User: The target is a GFA family protein from Rhizobium.

Target sequence: MRDTAVNLHPAVGVQATGRLGGVVLRCYCADQPVEMEVSEPVSHNHLCGCSKCWKPQGASFAQIAVAPAGSVREHANASKLECVDADQKIQRYRCKACRTHMVGRVRDRDHHFYGLDFVHPELAANGEQPVIEFAAFVSSLMETGMSPSLTSGIRTRLKEAGIPAYDAFSPELMDIIAWHKVKIQNARQEAAA

Starting minibinder: QSSSAEDSEDEENLSPKQRQLLDYQRKLTRLIQDFFHEGGVPDPDDPDSMASKLLRAIKSTYRAIKRFKKKNPGVPLDREEYVSLMSQARKLI

Here is the predicted structure of the unmutated complex.
């Protein structure tokens, strides 16, 4: 549990207990929190160092899991949700009061991630934690000012925790994205014919 | 002039070639994350789209790193991180 100087994410070191099927996610509001229900088990749970990912305060990484589109549904207080970047291809929804990000959705059929929703498992109301399968975009931490010495230490800590590190996504997730890319390209060619 | 906030042994301990390689890797990482967040599947009929521009930048940076590594085979690097990043970029291009 004792970390050096850098907090990776509160979920590192937490015993895995489930995959969030049938679990409610809550924002951090004390009163009337936004709640989202995850109806199917999540997959590809990972740490992400990307500068664009929502991270809980003090964490160097985000924790992000993949859910099938339509499996993450509004459960309570959805009037508090707002879309962060309405013009972006990934539609990120947060609580407008506490700014906690609740779900990322992709409605553009031409996007890499179409058919996937993204959630932050640390928001599970019952404390359930999926396995952290890998870390992505570790080098992105240096773009935010982290020294190479600290980054090297982070890779060591990830290895010691049994979390393989990639500078993008795991090979398995990259293959899923590549198959979706082929489907989009085929659909475009058929439409143009 | 920055005086104290940066850890001088980290950045200042890199040789010029190590720094150049790190800068390339940082650039490639940023381009890949932007490709997934800001782009989409490139459309050949729209070469000026964000997705097309990002993919071309990824290809160019990938090739520059391979060329740099071939010309500078002794430059110290984290082999696992290098292989992972280059493999992911290759799958995109």
């Amino acid at each position: 549990m004792r970390d050096t100087a850098v907090n990776l994410h509160p979920a590192v070191g937490v015993q895995a207990t489930g995959r969030l099927g049938g679990v409610v996610l809550r924002c951090y509001c004390a009163d009337q929190p936004v709640e989202m229900e995850v109806s199917e088990p999540v997959s590809h749970n990972h740490l992400c160092g990307c500068s664009k990912c929502w991270k809980p305060q003090g964490a160097s990484f985000a924790q992000i899991a993949v859910a099938p589109a339509g499996s993450v549904r509004e459960h309570a207080n959805a009037s508090k949700l707002e879309c962060v970047d309405a013009d972006q291809k990934i539609q990120r929804y947060r609580c407008k009061a506490c700014r906690t990000h609740m779900v990322g959705r992709v409605r553009d059929r031409d996007h890499h991630f179409y058919g996937l929703d993204f959630v932050h498992p640390e928001l599970a109301a019952n404390g359930e934690q999926p396995v952290i399968e890998f870390a992505a975009f570790v080098s992105s931490l240096m773009e935010t000012g982290m020294s190479p010495s600290l980054t090297s230490g982070i890779r060591t800590r990830l290895k010691e925790a049994g979390i393989p590190a990639y500078d993008a996504f795991s090979p398995e997730l990259m293959d899923i994205i590549a198959w979706h890319k082929v489907k989009i390209q085929n659909a475009r060619q058929e439409a143009a014919a | 002039q920055s005086s104290s906030a940066e850890d001088s042994e980290d950045e200042e301990n890199l040789s010029p070639k190590q720094r150049q390689l790190l800068d390339y890797q940082r650039k490639l990482t940023r381009l890949i994350q932007d490709f997934f967040h800001e782009g989409g599947v490139p459309d050949p009929d729209d070469p000026d789209s964000m997705a097309s521009k990002l993919l071309r930048a990824i290809k160019s940076t990938y090739r520059a790193i391979k060329r740099f590594k071939k010309k500078n085979p002794g430059v110290p690097l984290d082999r696992e991180e290098y292989v992972s990043l280059m493999s992911q970029a290759r799958k995109l291009i």

Reply: All structures and binding outcomes here are computed, not measured, and may be mistaken.

User: Should I expect Leu92Ser in the binder to leave binding intact, or change it?

Reply: Change it for the worse, by prediction. Leu92 rests against target Met174, and with serine the binder cannot be placed reliably. Losing that hydrophobic contact is a plausible cause.

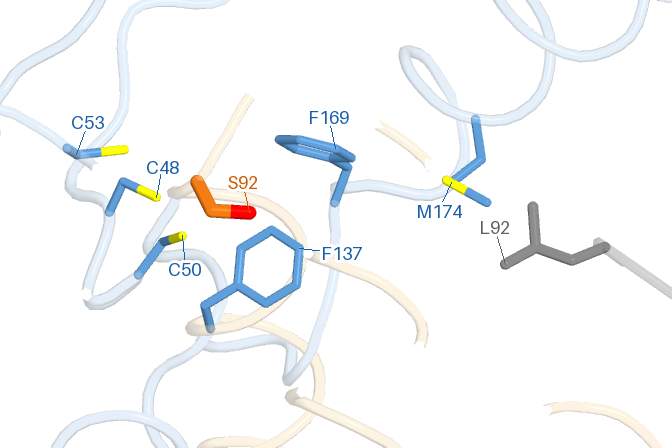
Leu92Ser, overlaid on the earlier pose, with the old side chain gray, the new one orange, and target residues including Phe169 and Met174 blue. In every panel, a dashed line is a polar contact in that particular model; only those that persist from model to model count as bonds in the text.

User: What would you anticipate from His37Met?

Reply: A predicted improvement, making this the template, the design that further replacements build on. In helix 2, His37 touches target Cys50 and Lys52 and hydrogen-bonds to Arg92. With methionine the binder shifts, and this position meets target Phe137 while its backbone bonds to His111. A flexible, nonpolar side chain may suit that aromatic neighbor better.

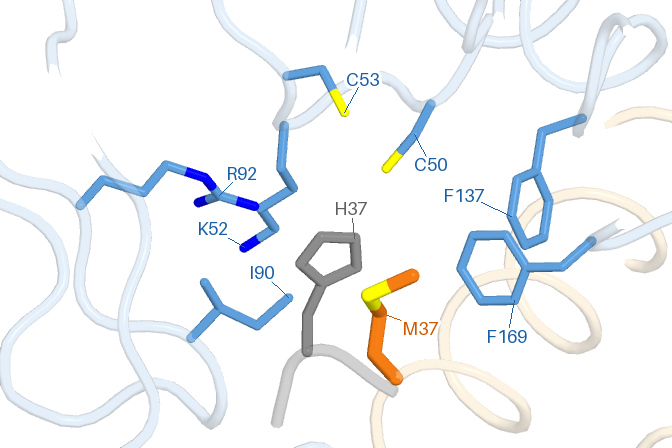
His37Met beside target Cys50, Lys52, Arg92 and Phe137.

User: Does binding survive Ser84Gln intact?

Reply: No, it is predicted to weaken sharply. Ser84, in helix 4, only grazes target Arg155 and Asp167. Glutamine yields no dependable complex, and those faint contacts do not explain why.

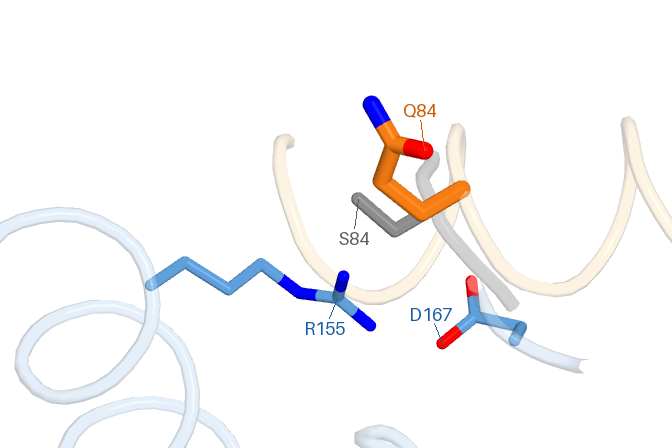
Ser84Gln near target Arg155 and Asp167.

User: Would Glu81Arg/Lys91Phe count as affinity maturation?

Reply: Yes, predicted affinity rises greatly, and both replacements enter the template. Glu81 forms a salt bridge with target Arg155, whereas arginine hydrogen-bonds to target Ser152 and the Pro148 backbone. Binder position 91 trades a salt bridge with target Asp167 for nonpolar contact with Met174, and binder Ser84 now bonds to that aspartate. Either replacement could drive the gain.

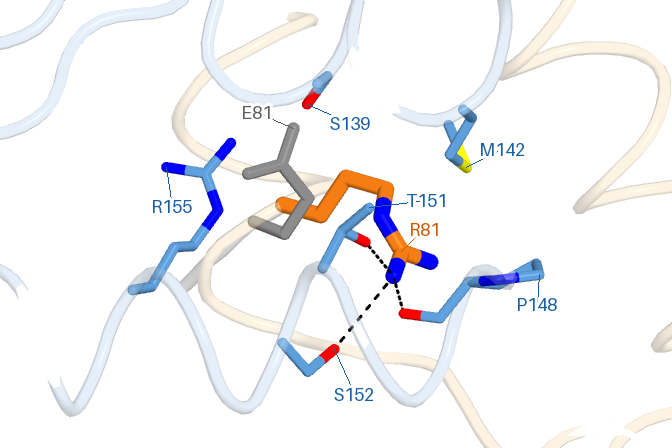
Glu81Arg, with the old binder overlaid on the new pose, near target Pro148, Ser152 and Arg155.

User: Is Ile32Arg/Phe36Val/Arg81Lys harmful or helpful to the complex?

Reply: Very harmful in the prediction, which finds no trustworthy arrangement. Binder Ile32 makes little contact, but Phe36 nestles among target Phe113, Phe137, Phe169, Met174 and Ile177. Valine probably underfills that hydrophobic pocket, though the other replacements may contribute.

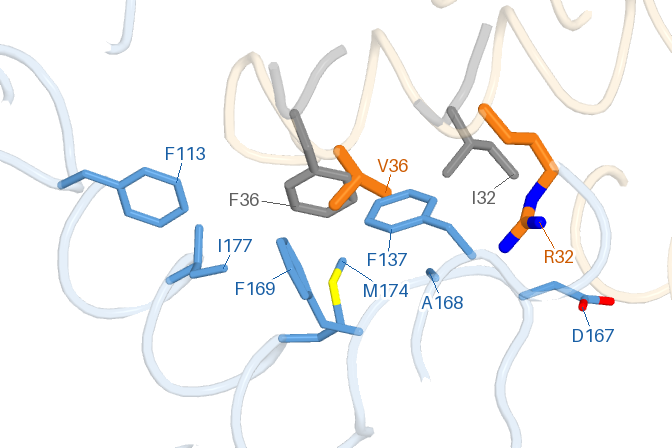
Phe36Val and Ile32Arg among target Phe113, Phe137, Asp167 and Phe169.

User: Is Glu38Asp/Ser84Gln a stronger binder than the template?

Reply: No, it is modelled as much weaker. Asp38 preserves the salt bridge to target Lys52 but loses close packing, while Gln84 exchanges serine's bond to target Asp167 for contact with Tyr166. This round cannot separate their effects.

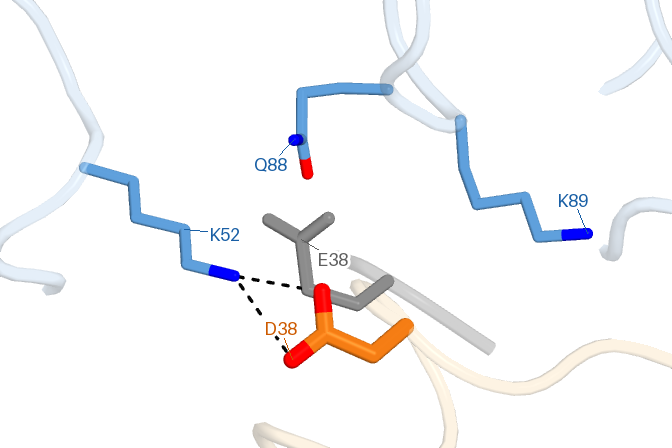
Glu38Asp beside target Lys52 and Lys89.

User: Should I expect Met37His/Pro42Ala/Arg81Glu to change binding?

Reply: Yes, expect it to be far worse. Binder positions 37 and 81 revert, giving up contact with target Phe137 and hydrogen bonds to Pro148 and Ser152. Ala42 lacks proline's backbone bond to target Arg188. The whole binder also shifts, so the cause is hard to locate.

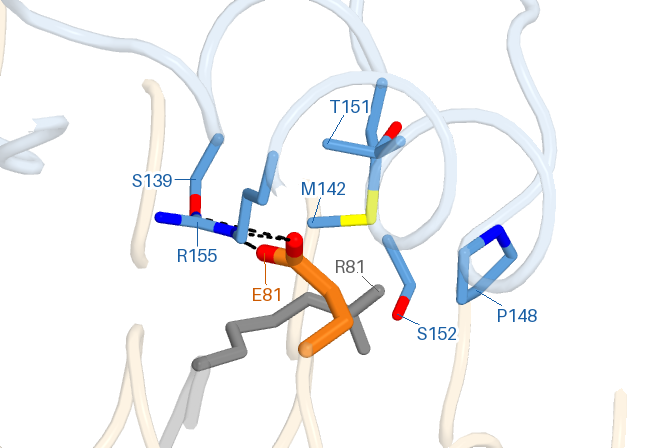
Arg81Glu near target Ser139, Pro148, Ser152 and Arg155.

User: What outcome would you anticipate for Ser84Gln/Gln88Val?

Reply: A steep predicted decline. Gln84 bonds to the backbone of target Ala165 and Asp167, and Val88 retains glutamine's contact with target Ala168. Neither looks damaging locally, although binder Phe35 and Phe36 lose their bonds to target His112 and His111, respectively.

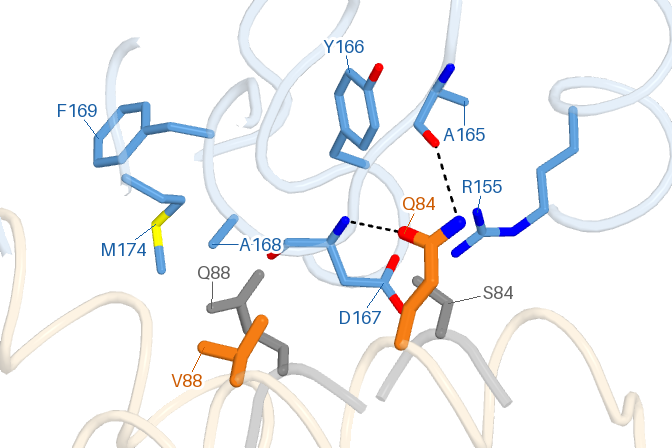
Ser84Gln and Gln88Val along target Ala165, Tyr166, Asp167 and Ala168.

User: Does binding survive Ser84Gln alone on the current template?

Reply: No, computed binding again falls sharply. Serine hydrogen-bonds to target Asp167 here, and glutamine leaves the binder's placement uncertain. The longer side chain may fit poorly in this particular template.

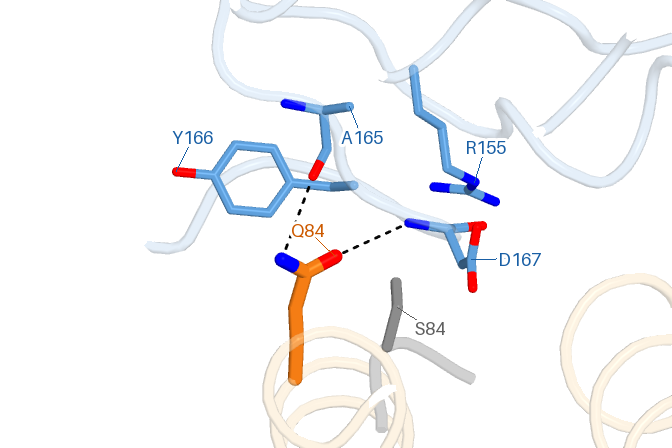
Ser84Gln beside target Arg155, Tyr166 and Asp167.

User: Would Gln88Val alone mature affinity?

Reply: No, it severely erodes predicted affinity. The side chain's contact moves from target Ala168 to Met174. Binder Phe36 also loses target Ala168, and binder Met37 loses target Phe113, suggesting a disturbance that spreads to helix 2.

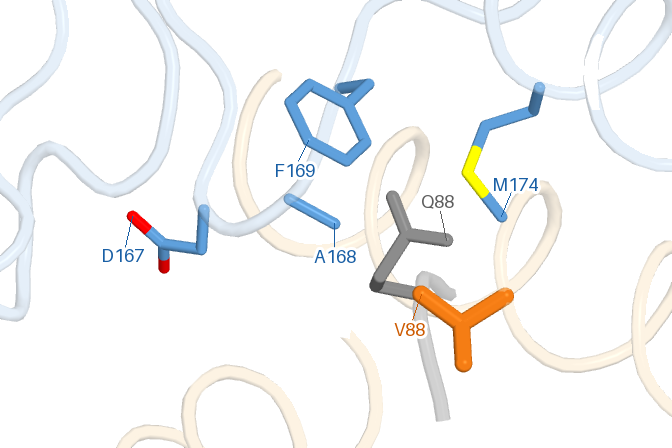
Gln88Val near target Ala168 and Met174.

User: Is Arg81Asp harmful or helpful?

Reply: Strongly harmful, as modelled, with no credible docking. Arginine reaches target Met142, Pro148 and Ser152. Aspartate reverses the charge and is probably too short to span those contacts.

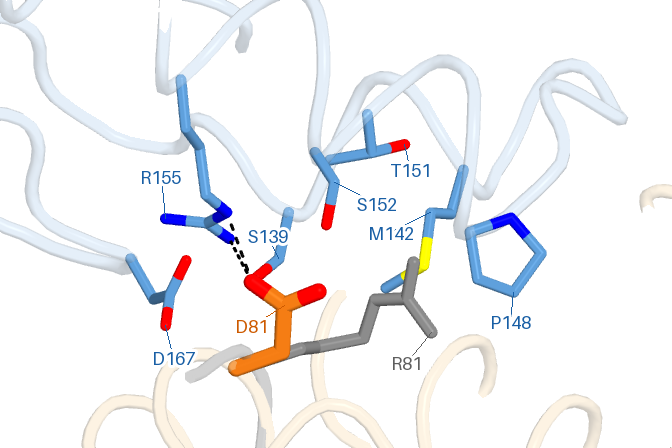
Arg81Asp among target Met142, Pro148 and Ser152.

User: Does Ile32Gln/Ser84Gln/Gln88Val bind more strongly than the template?

Reply: Yes, it is predicted to, and all three replacements carry forward. Gln84 bonds to the target's Asp167 backbone, Val88 lies against target Asp167 and Ala168, and binder Glu38 gains a salt bridge to target Lys89.

Ser84Gln/Gln88Val fares badly on the same template, so Ile32Gln makes the difference in this combination. Its contacts do not reveal how: isoleucine only brushes the target, and glutamine has no lasting contact.

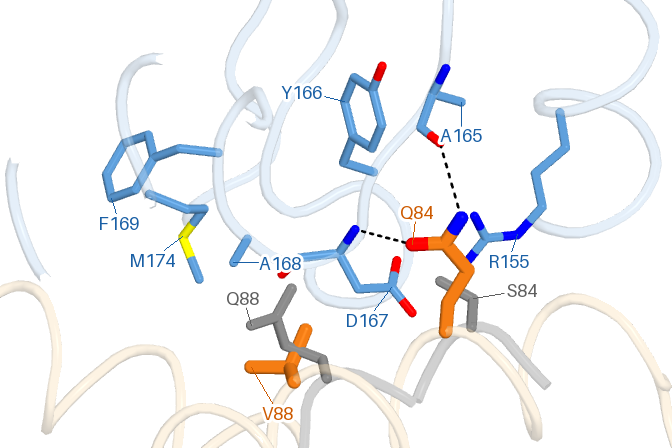
Ser84Gln and Gln88Val beside target Asp167 and Ala168.

User: Should I expect Glu80Gly to leave binding intact?

Reply: No, the prediction worsens. Glu80 lies against target Arg155 and pairs with Lys159. Glycine loses both contacts, which suggests that an acid suits this basic patch. It may also loosen helix 4.

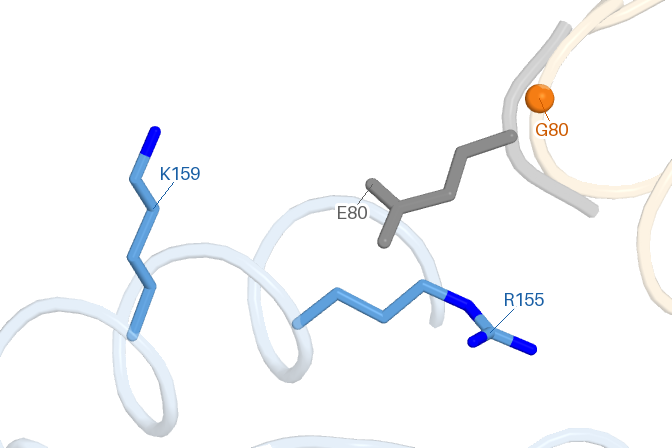
Glu80Gly near target Arg155 and Lys159.

User: What would you anticipate from Gly39Leu/Arg81Met/Phe91Val?

Reply: A large computed decline, with no reliable bound structure. Gly39 bonds backbone to backbone with target His112, Arg81 touches target Met142, and Phe91 covers target Met174, Ile177 and Ala178. Leucine might crowd the loop and valine cover too little, but no replacement is isolated.

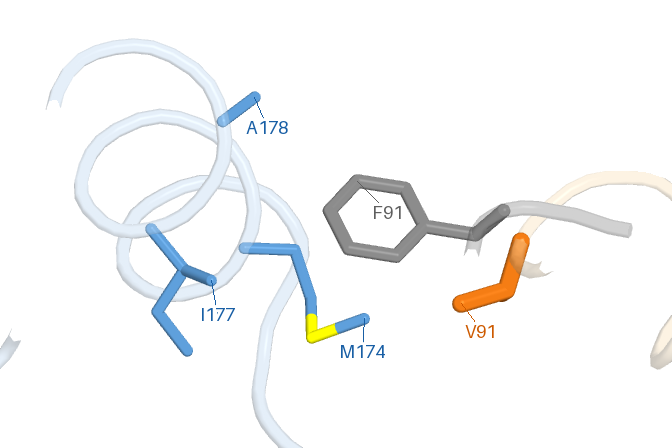
Phe91Val, overlaid on the earlier pose, beside target Met174, Ile177 and Ala178.

User: Does binding survive Arg30His/Gln84Met?

Reply: It is predicted to weaken greatly. His30 keeps only a hydrogen bond and packing where arginine has a salt bridge to target Glu143. Met84 still touches target Asp167 but lacks glutamine's bond to its backbone. Either polar loss could matter.

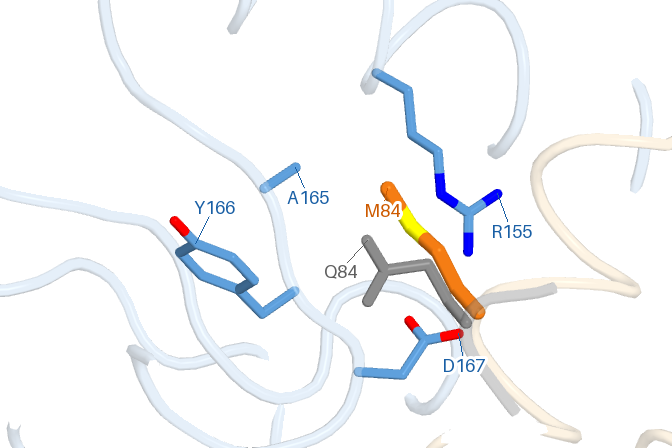
Gln84Met near target Tyr166 and Asp167.

User: Would Asp43Glu/Glu80Gln be affinity-maturing?

Reply: No, modelled affinity drops. Glu43 retains aspartate's salt bridge to target Arg188, whereas neutral Gln80 loses target Arg155 and Lys159. The resemblance to the Glu80Gly round points to position 80, without proving it.

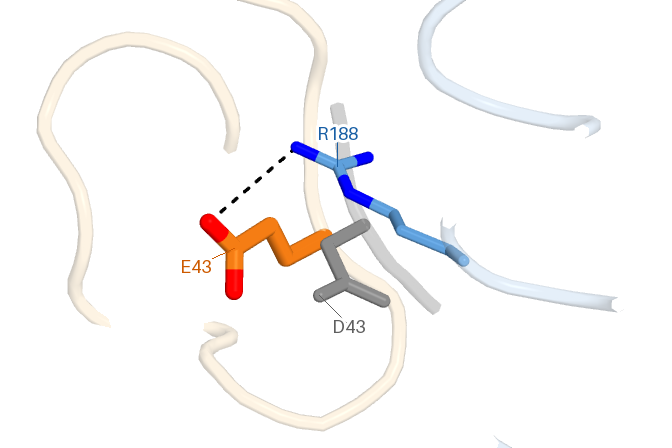
Asp43Glu beside target Arg188.

User: Does Met37Val/Glu80Trp harm or help the complex?

Reply: It is predicted to do substantial harm. Val37 keeps the backbone bond to target His111 but no longer reaches Phe137. Trp80 spreads across target Arg155 and Ala165 through Asp167, forfeiting the Lys159 salt bridge. That added surface apparently fails to offset the losses.

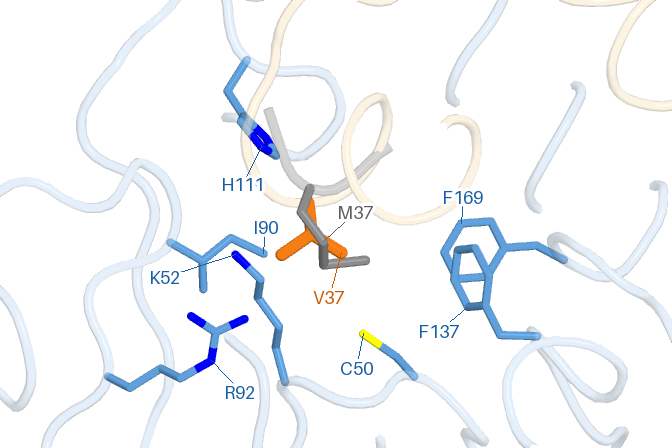
Met37Val near target His111 and Phe137.

User: Is Glu6Ser/Leu22Arg/Arg81Glu stronger than the template?

Reply: No, its predicted binding is far weaker. Ser6 loses glutamate's contact with target Ser152, while Arg22 and Glu81 still touch target Pro148 and Met142, respectively. Binder Glu80 and Gln84 lose their polar links to target Lys159 and Asp167, so some damage may be indirect.

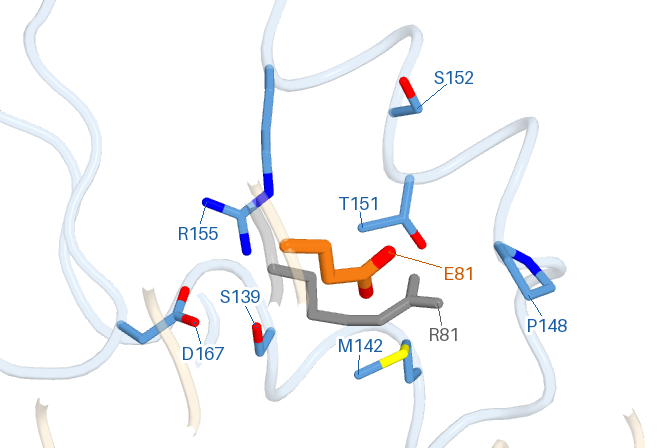
Arg81Glu beside target Met142, Thr151 and Arg155.

User: Which design comes out best overall?

Reply: The one carrying Ile32Gln/His37Met/Glu81Arg/Ser84Gln/Gln88Val/Lys91Phe. It is predicted to bind far better than the start, with a confidently modelled interface.

Final sequence: QSSSAEDSEDEENLSPKQRQLLDYQRKLTRLQQDFFMEGGVPDPDDPDSMASKLLRAIKSTYRAIKRFKKKNPGVPLDRERYVQLMSVARFLI

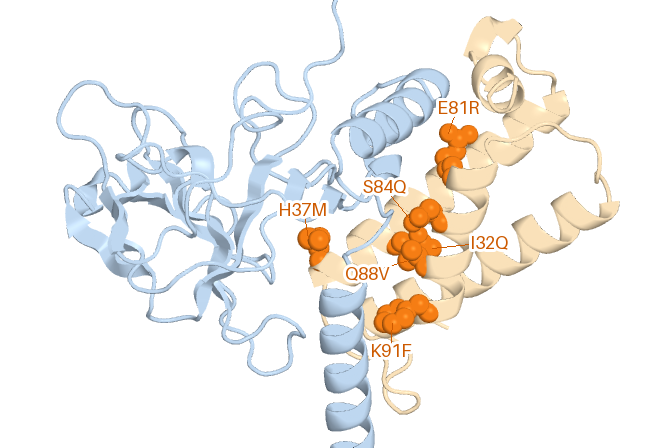
The final complex, with the target pale blue, the binder pale orange and side chains that differ from the start as orange spheres.

User: What does this target want from a binder?

Reply: The predictions favor large hydrophobic side chains at the center: binder Phe36 in the pocket around target Phe137 and Phe169, binder Met37 alongside, and binder Phe91 over target Met174, Ile177 and Ala178. Around these, they favor arginine at binder position 81 against target Met142, and complementary charges, with binder Glu80 facing target Lys159 and, less certainly, binder Arg30 facing target Glu143. Binder Gln33 bonds to target Ser51 and Ser140, and the binder's loop from Gly39 to Asp43 holds target His112 and Arg188, though none of these is tested alone.

The predictions argue against shrinking the hydrophobic side chains, removing the charge at position 80 or putting an acid at 81. They favor binder Gln84 and Val88 only together with Gln32, so those three are best kept as a set.